A binder for this site has to cover exposed leucine, isoleucine and tyrosine side chains while accommodating the charged and polar groups among them, which are costly to remove from water. The surface is mostly helical and belongs to a STAS/SEC14 domain-containing protein from Pontibacter. All effects on binding described here, like the structures behind them, are computer predictions rather than laboratory measurements.

Target sequence: MILYENGFIRLEYDASTDLLYVDGPDVQEYALLRVYEASNIIVGAIGKYNIKRLLIDSSETIVDISHEDYKVVMNQFTRDLMKTSLQKVVRVATSDAARESGVEKYVKQVSQSAKPSLAFQNFTSRAAAIAWLRAE

Starting nanobody: QVQLQESGGGLVQAGGSLRLSCAASGSISDYGFVTWYRQAPGKQREWVATMPSADIKFYASSVEGRFTLSRDNAKNTVYLQMNSLKPEDTAVYYCNLNQDLEDYWGQGTQVTVSS

This is the structural model for those sequences.
Amino acid sequence: MILYENGFIRLEYDASTDLLYVDGPDVQEYALLRVYEASNIIVGAIGKYNIKRLLIDSSETIVDISHEDYKVVMNQFTRDLMKTSLQKVVRVATSDAARESGVEKYVKQVSQSAKPSLAFQNFTSRAAAIAWLRAE
Amino acid sequence: QVQLQESGGGLVQAGGSLRLSCAASGSISDYGFVTWYRQAPGKQREWVATMPSADIKFYASSVEGRFTLSRDNAKNTVYLQMNSLKPEDTAVYYCNLNQDLEDYWGQGTQVTVSS
């Protein structure tokens, strides 16, 4: 079921698995407000429908942002997610190896400092990501 | 569900200041997305400023450096501090809250800046 869709972001929810699918929006320095708008929509959907599992597929996402601004955006998104009923978040990685090295480091740091109630993981395969989300 | 009420508008001389308030009848979530718009007579509604969180703020170039957003979630209130006001700032100012995929709008408050 499509919970939200516009020219920038699309949210698809499967109530049988309690799984929200999001095609990761582009993260670009010149459009930071749009990134926060997308984050608000994702967090809003999770809050409204009491969603437990989130997949963000970034495999086709353009990430063109400074490391410092990326941390600010992702820290805010992470804080917002921790205030919802969400239990698991998974990201499907981009094809950009240099960018993914920085993202993997960030995800590891968040996982070590995140509350026990919220698990983060990064995968290169959508199928592996979905399997992990559905696992207990 | 959430009702918004703007206040603090009025008549002020150019160079003066006003502080607009937007009071919510319910909780403003920490992830509540707050935006101020304005509309002058015969013009399209104009984006003024957006506050995704208490620490993150975006301003239209026409107001940057003069206007400041803040929020007090304990009082369910958002503020727009408007300094160095100009006649072109004359408009009805609207508060918008988006949270949990719902848009809430206030009825607006008039700001008039005399030369």

Numbering runs sequentially along each chain, without an antibody scheme. In the starting binder, F33 of CDR1, W47 of the framework, and T50, P52, I56 and F58 of CDR2 gather around target L33 and Y36, while CDR3 reaches along the helix from target N40 to K48. Each trial mutates the parent sequence, meaning the best binder so far.

## Trial 1: CDR1 and CDR2

What does Y31->F/S53->I/I56->T do to the starting design?

It brings a large predicted loss. In the parent, binder Y31 lies against target V43 and D80, S53 hydrogen-bonds to target Q76, and I56 rests on target Y36. The mutations remove the hydroxyls at 31 and 53 and make 56 more polar. The variant cannot be placed reliably, and no single mutation can be blamed.

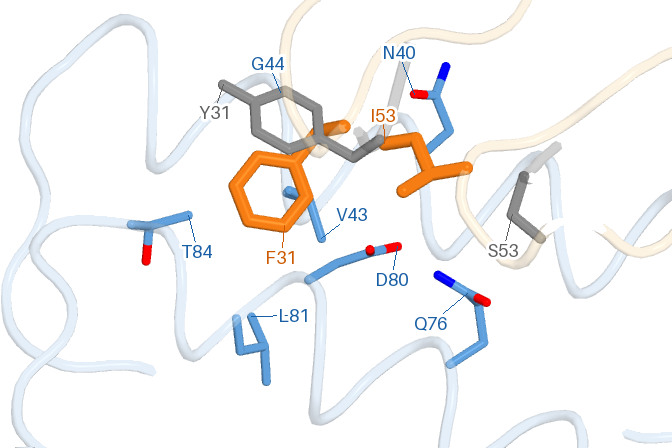
Y31->F/S53->I overlaid on the parent's pose near target V43, Q76 and D80, with old side chains gray, new ones orange and target residues blue. Throughout, dashed lines are the polar contacts of just the one model drawn; the text counts only contacts that most of the models share.

## Trial 2: aromatic positions

How does the binder fare with Y31->H/F33->I/F58->S?

It scores far below the parent sequence. Binder F33 originally covers target L33, Y36, E37 and N40, and F58 covers target L32, L33 and Y36. No dependable complex emerges, plausibly because both phenyl rings are gone, although the new histidine may contribute.

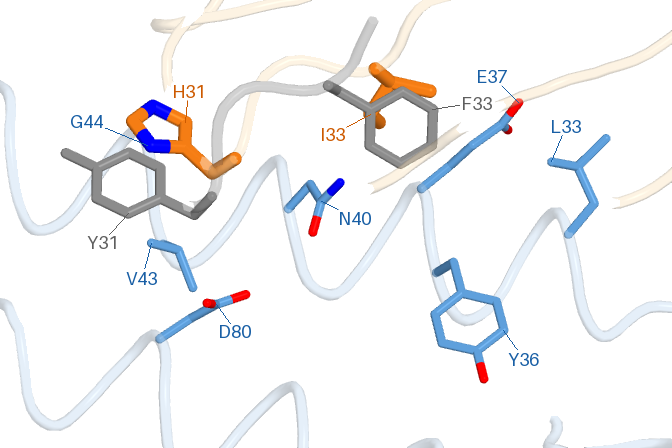
Y31->H/F33->I beside target L33, Y36, E37, N40, V43 and D80.

## Trial 3: tryptophans

What follows from F33->W/L101->W?

The variant is a much poorer predicted binder. The parent's F33 already sits against the helix, and its L101 fits among target I41, G44, A45 and K48. Tryptophan may be too bulky at either place, but the variant's position is too uncertain to tell.

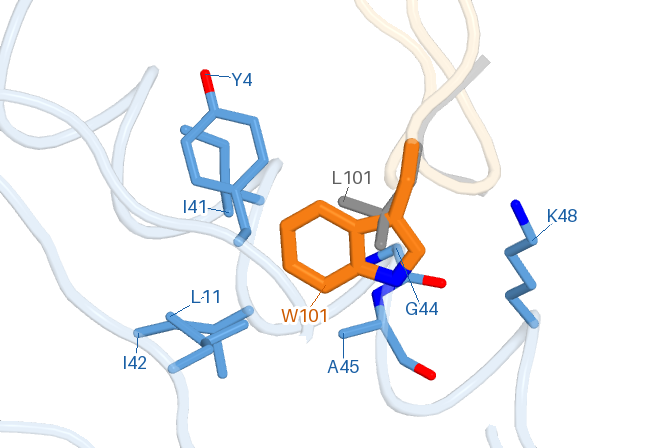
L101->W superimposed on the parent's pose, with target Y4, I41, G44, A45 and K48.

## Trial 4: positions 58 and 98

Where does F58->D/N98->Q stand against the parent sequence?

It is far inferior by the score. Aspartate puts a charge where binder F58 meets target L32, L33 and Y36, and glutamine lengthens the side chain that hydrogen-bonds to target N40. Either could disrupt the fit, and no trustworthy new contacts are available to decide between them.

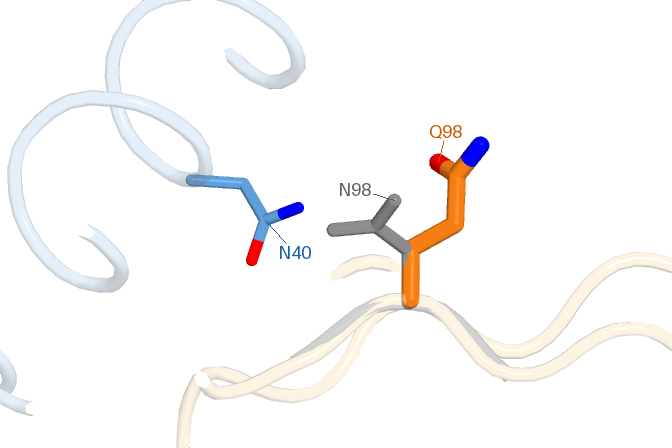
N98->Q laid over the parent's pose beside target N40.

## Trial 5: CDR3

What is the effect of D100->Y/L101->I/E102->Q?

The predicted loss is large. Binder D100 only grazes the target in the parent, but L101 nestles against the helix and E102 forms a salt bridge with target K48. Glutamine removes that charge pairing, isoleucine shifts a branch point and tyrosine adds bulk. Their effects cannot be separated, and the binding geometry is unresolved.

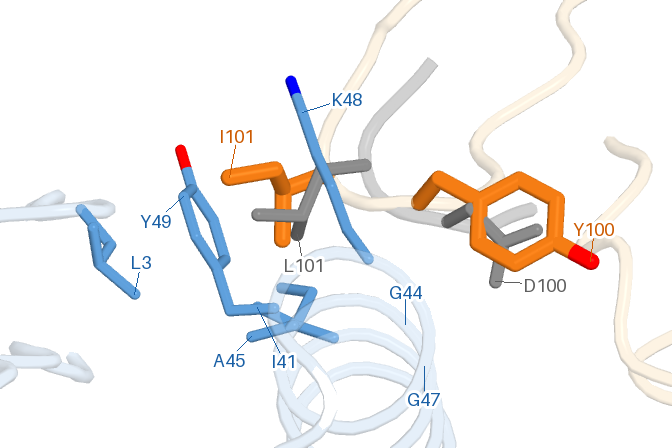
D100->Y/L101->I near target I41, G44, A45, G47 and K48.

## Trial 6: positions 30, 52 and 58

How does D30->L/P52->A/F58->R compare?

It scores far below the parent sequence. The mutations remove binder D30's salt bridge to target K83, trim the proline touching target Y36, and bring a positive charge toward target L32 and L33. Arginine seems ill suited to those leucines, though without a credible complex this remains an inference.

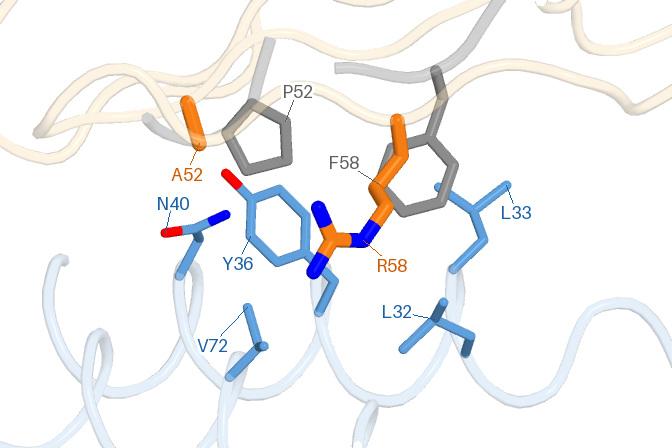
P52->A/F58->R with target L32, L33, Y36 and N40.

## Trial 7: methionine at 58

What happens with F58->M alone?

The result is a poorer predicted binder. Methionine still reaches target L32, L33 and Y36, but binder F33 loses its contact with target L33. A flexible chain probably supports this cluster less well than a flat, rigid ring.

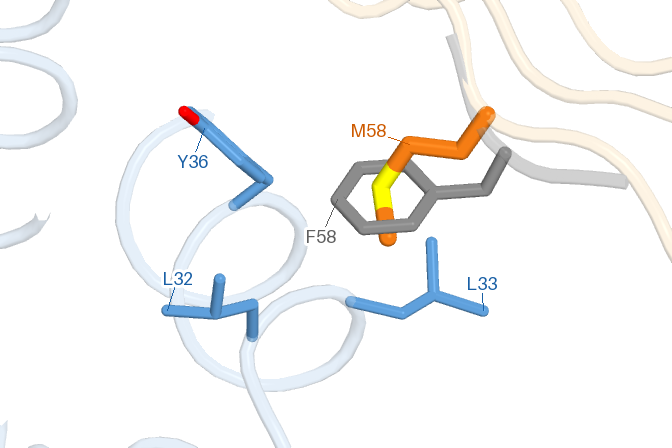
F58->M against target L32, L33 and Y36.

## Trial 8: position 30

How does D30->L fare by itself?

It gives a predicted gain and enters the parent sequence. Binder D30 lies against target K83 and forms a salt bridge with it, whereas leucine has no lasting target contact. The contacts do not explain the gain, but they suggest that this salt bridge is dispensable.

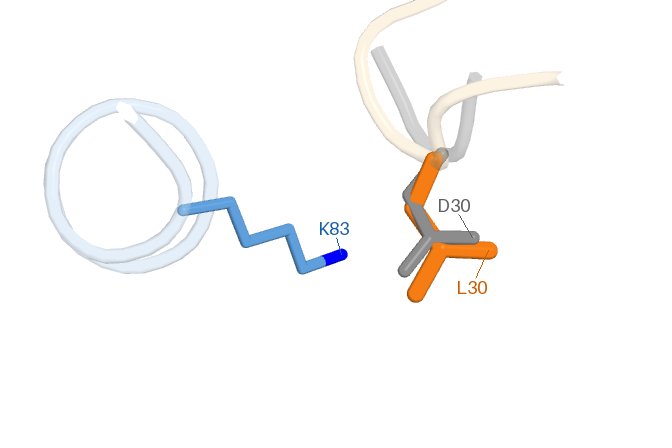
D30->L near target K83.

## Trial 9: position 33

What does F33->A do to the new parent sequence?

It causes a large predicted loss. Here binder F33 presses against target Y36, E37 and N40, and with alanine the binder finds no well-defined placement. A methyl group presumably cannot fill the space that the ring occupies at the centre of the interface.

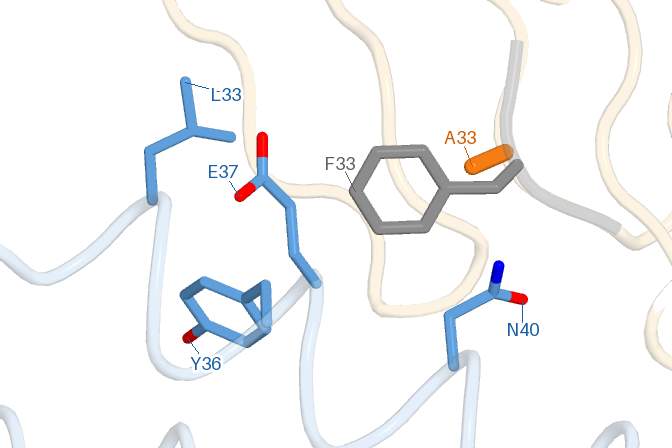
F33->A overlaid on the parent's pose, facing target L33, Y36, E37 and N40.

## Trial 10: position 98

Which way does N98->F move the prediction?

The variant is inferior by the score. It trades a hydrogen bond to target N40 for ring contacts with target Y4 and I41. Binder L101 also gains target Y4 but leaves K48, and binder S53 and I56 stop packing against target Q76. The new nonpolar contacts apparently do not repay what is given up.

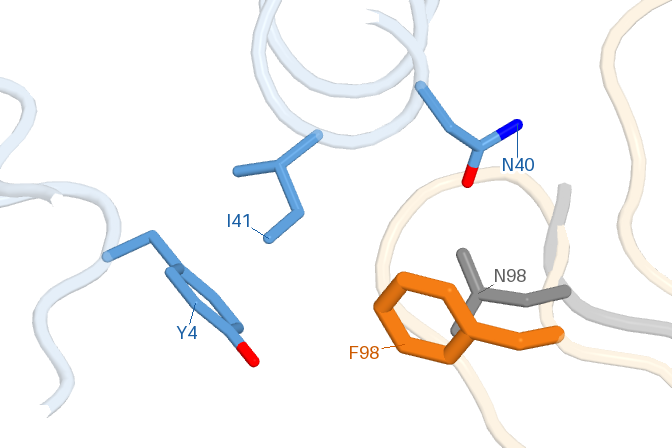
N98->F among target Y4, N40 and I41.

## Trial 11: positions 56, 58 and 98

What comes of I56->D/F58->Y/N98->R?

This is a much poorer predicted binder. Charged groups replace binder I56, which touches target Y36 and Q76, and binder N98, the partner of target N40. The ring beside target L32 and L33 also acquires a hydroxyl. Burying these groups may be costly, but no reliable arrangement is found to show it.

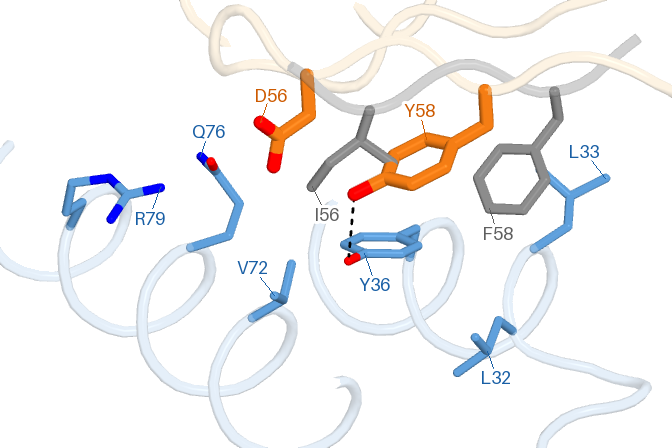
I56->D/F58->Y near target L32, L33, Y36 and Q76.

## Trial 12: position 56

How does the design respond to I56->F?

It scores far below the parent sequence. Isoleucine fits against target Y36 and Q76, while the phenylalanine variant has no convincing docked position. Both residues are hydrophobic, so size or shape is the likely difficulty.

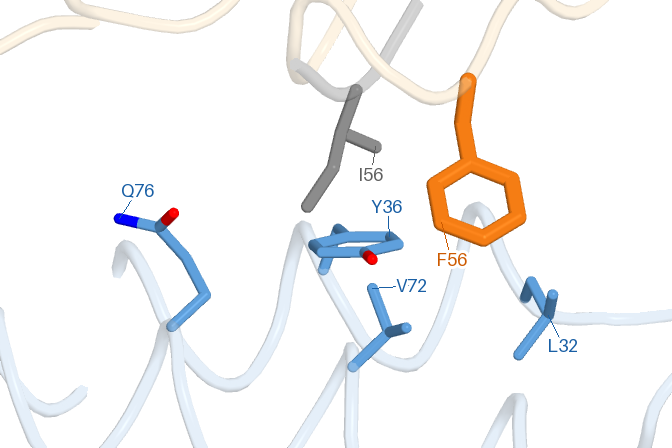
I56->F with target L32, Y36, V72 and Q76.

## Trial 13: position 31

What is the outcome of Y31->T?

It scores about level with the parent sequence, which is kept. Binder Y31 has no persistent target contact in this parent, and threonine makes none either. That probably explains why the ring matters so little here.

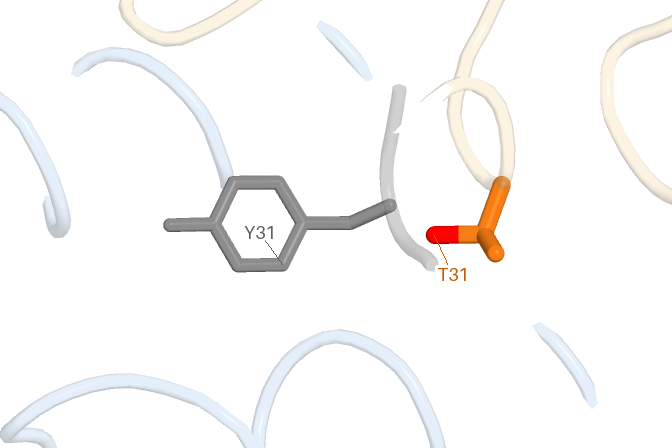
Y31->T with the old binder laid onto the new pose and no target residue near enough to draw.

## Trial 14: tyrosine at 58

What does F58->Y do on its own?

A large predicted loss follows. Phenylalanine lies against target L32, L33 and Y36, and adding just a hydroxyl leaves the complex poorly defined. This patch may offer the oxygen neither room nor a hydrogen-bond partner, so an aromatic ring as such appears insufficient.

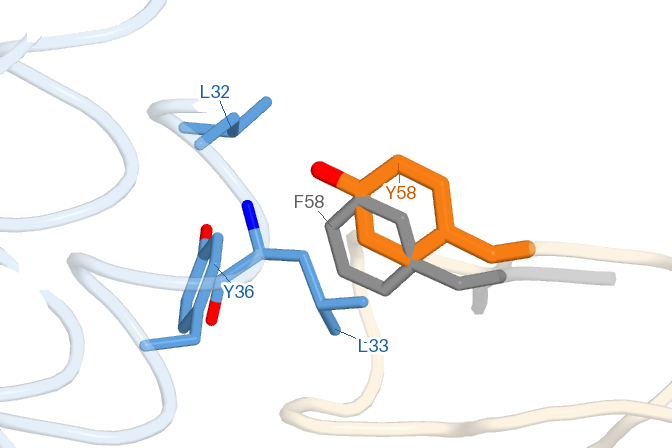
F58->Y beside target L32, L33 and Y36.

## Trial 15: positions 52 and 98

Where does P52->F/N98->F stand?

It is a better predicted binder, and both mutations are carried forward. Where proline touches only target Y36, binder F52 spans target L33, Y36, E37 and N40. Binder F98 again exchanges the hydrogen bond to target N40 for packing on Y4 and I41.

The surrounding contacts shift too. Binder F33 leaves target Y36 and gains I41, binder W47 reaches target Y30, and binder D100 makes a backbone hydrogen bond with target K48, while binder S53 lets go of target Q76. Since N98->F alone is a predicted loss on the same parent, P52->F makes the difference, perhaps by covering the helix more fully. Whether it would help without F98 is untested.

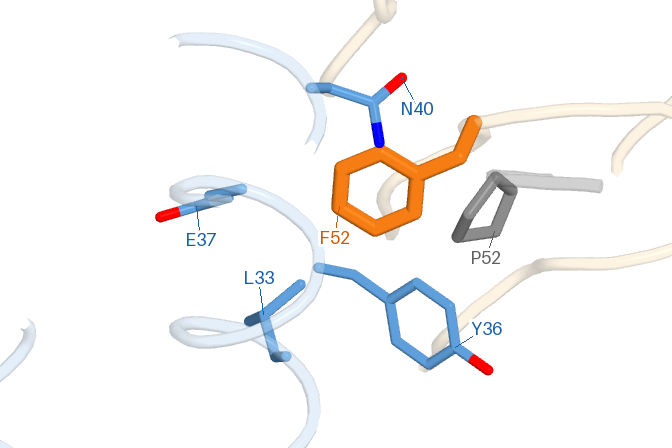
P52->F against target L33, Y36, E37 and N40.

## Trial 16: positions 50, 52 and 98

How does T50->M/F52->Q/F98->V compare with this parent sequence?

It is far inferior by the score. Binder M50 keeps the contact with target L33, and V98 still touches target Y4 and I41. Binder Q52 hydrogen-bonds to and rests on target N40 but gives up L33, Y36 and E37, while binder D103 gains a hydrogen bond to target Y4. The added hydrogen bonds seem not to replace broad aromatic packing, although no mutation is tested separately.

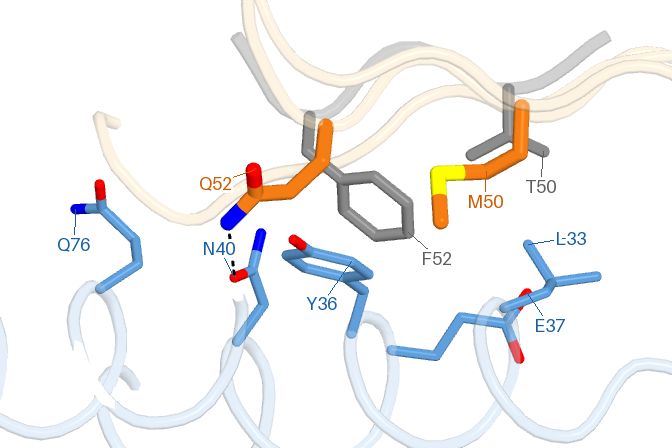
T50->M/F52->Q near target L33, Y36, E37 and N40.

## Trial 17: positions 30, 54 and 103

What results from L30->D/A54->N/D103->H?

The variant scores above the parent sequence and replaces it. None of the old residues holds a steady contact with the target. Now binder H103 hydrogen-bonds to target Y4, N54 brushes target Q76, and the restored D30 brushes target N40 without regaining its salt bridge. The histidine offers the most visible explanation, but the credit belongs to the set.

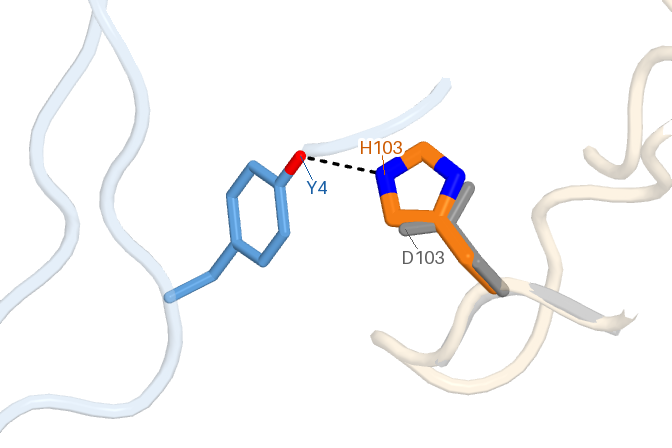
D103->H beside target Y4.

## Trial 18: positions 58 and 101

What is the effect of F58->L/L101->W?

It is a predicted loss. Binder L58 keeps the ring's partners, target L32, L33 and Y36, and W101 adds target Y4, L11 and I41 to leucine's contacts with L3 and A45. Binder N54 gains a hydrogen bond to target D80, and D100 swaps its backbone hydrogen bond with target K48 for a salt bridge. However, binder Y31 loses target D80 and binder F52 loses target L33. A looser cluster around position 58 may outweigh the additions, echoing F58->M, though the tryptophan could also be responsible.

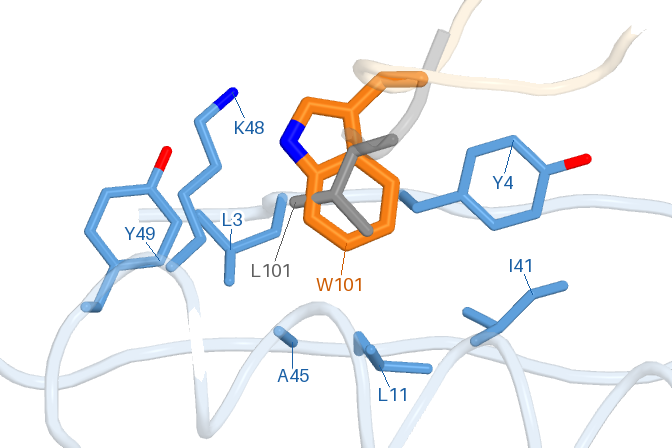
L101->W among target L3, Y4, L11, I41 and A45.

## What the target wants

The best design comes from trial 17 and scores far above the start. It carries P52->F/A54->N/N98->F/D103->H, with position 30 back at aspartate.

Final sequence: QVQLQESGGGLVQAGGSLRLSCAASGSISDYGFVTWYRQAPGKQREWVATMFSNDIKFYASSVEGRFTLSRDNAKNTVYLQMNSLKPEDTAVYYCNLFQDLEHYWGQGTQVTVSS

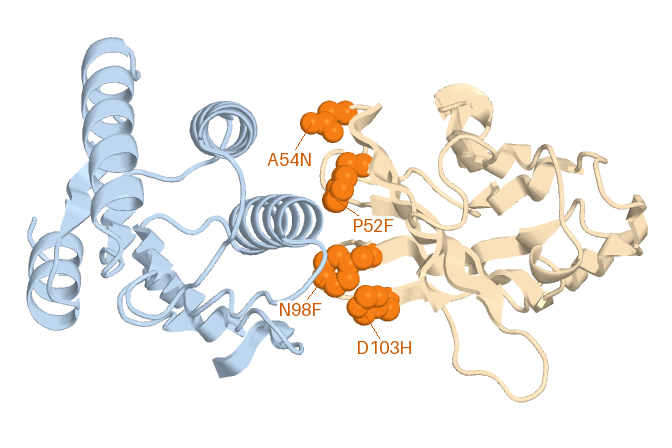
The whole final complex, with the target pale blue, the binder pale orange and side chains that differ from the start as orange spheres.

The predictions favor phenylalanines at binder positions 33, 52 and 58, covering the target helix from L32 to I41 with support from binder W47, T50 and I56. In CDR3 they favor F98 against target Y4 and I41 when F52 is also present. The best design also places binder L101 on target L3 and A45, and binder Y31 on target N40, V43, G44 and D80, though neither is shown to be essential. Its hydrogen bonds link binder H103 to target Y4 and, through the backbone, binder D100 to target K48.

The predictions disfavor cutting binder position 33 down to alanine, enlarging 56 to phenylalanine, or replacing F58, even with methionine or tyrosine. An extra salt bridge, hydrogen bond or larger side chain does not ensure a predicted gain. Close-fitting nonpolar rings over the helix appear to matter most.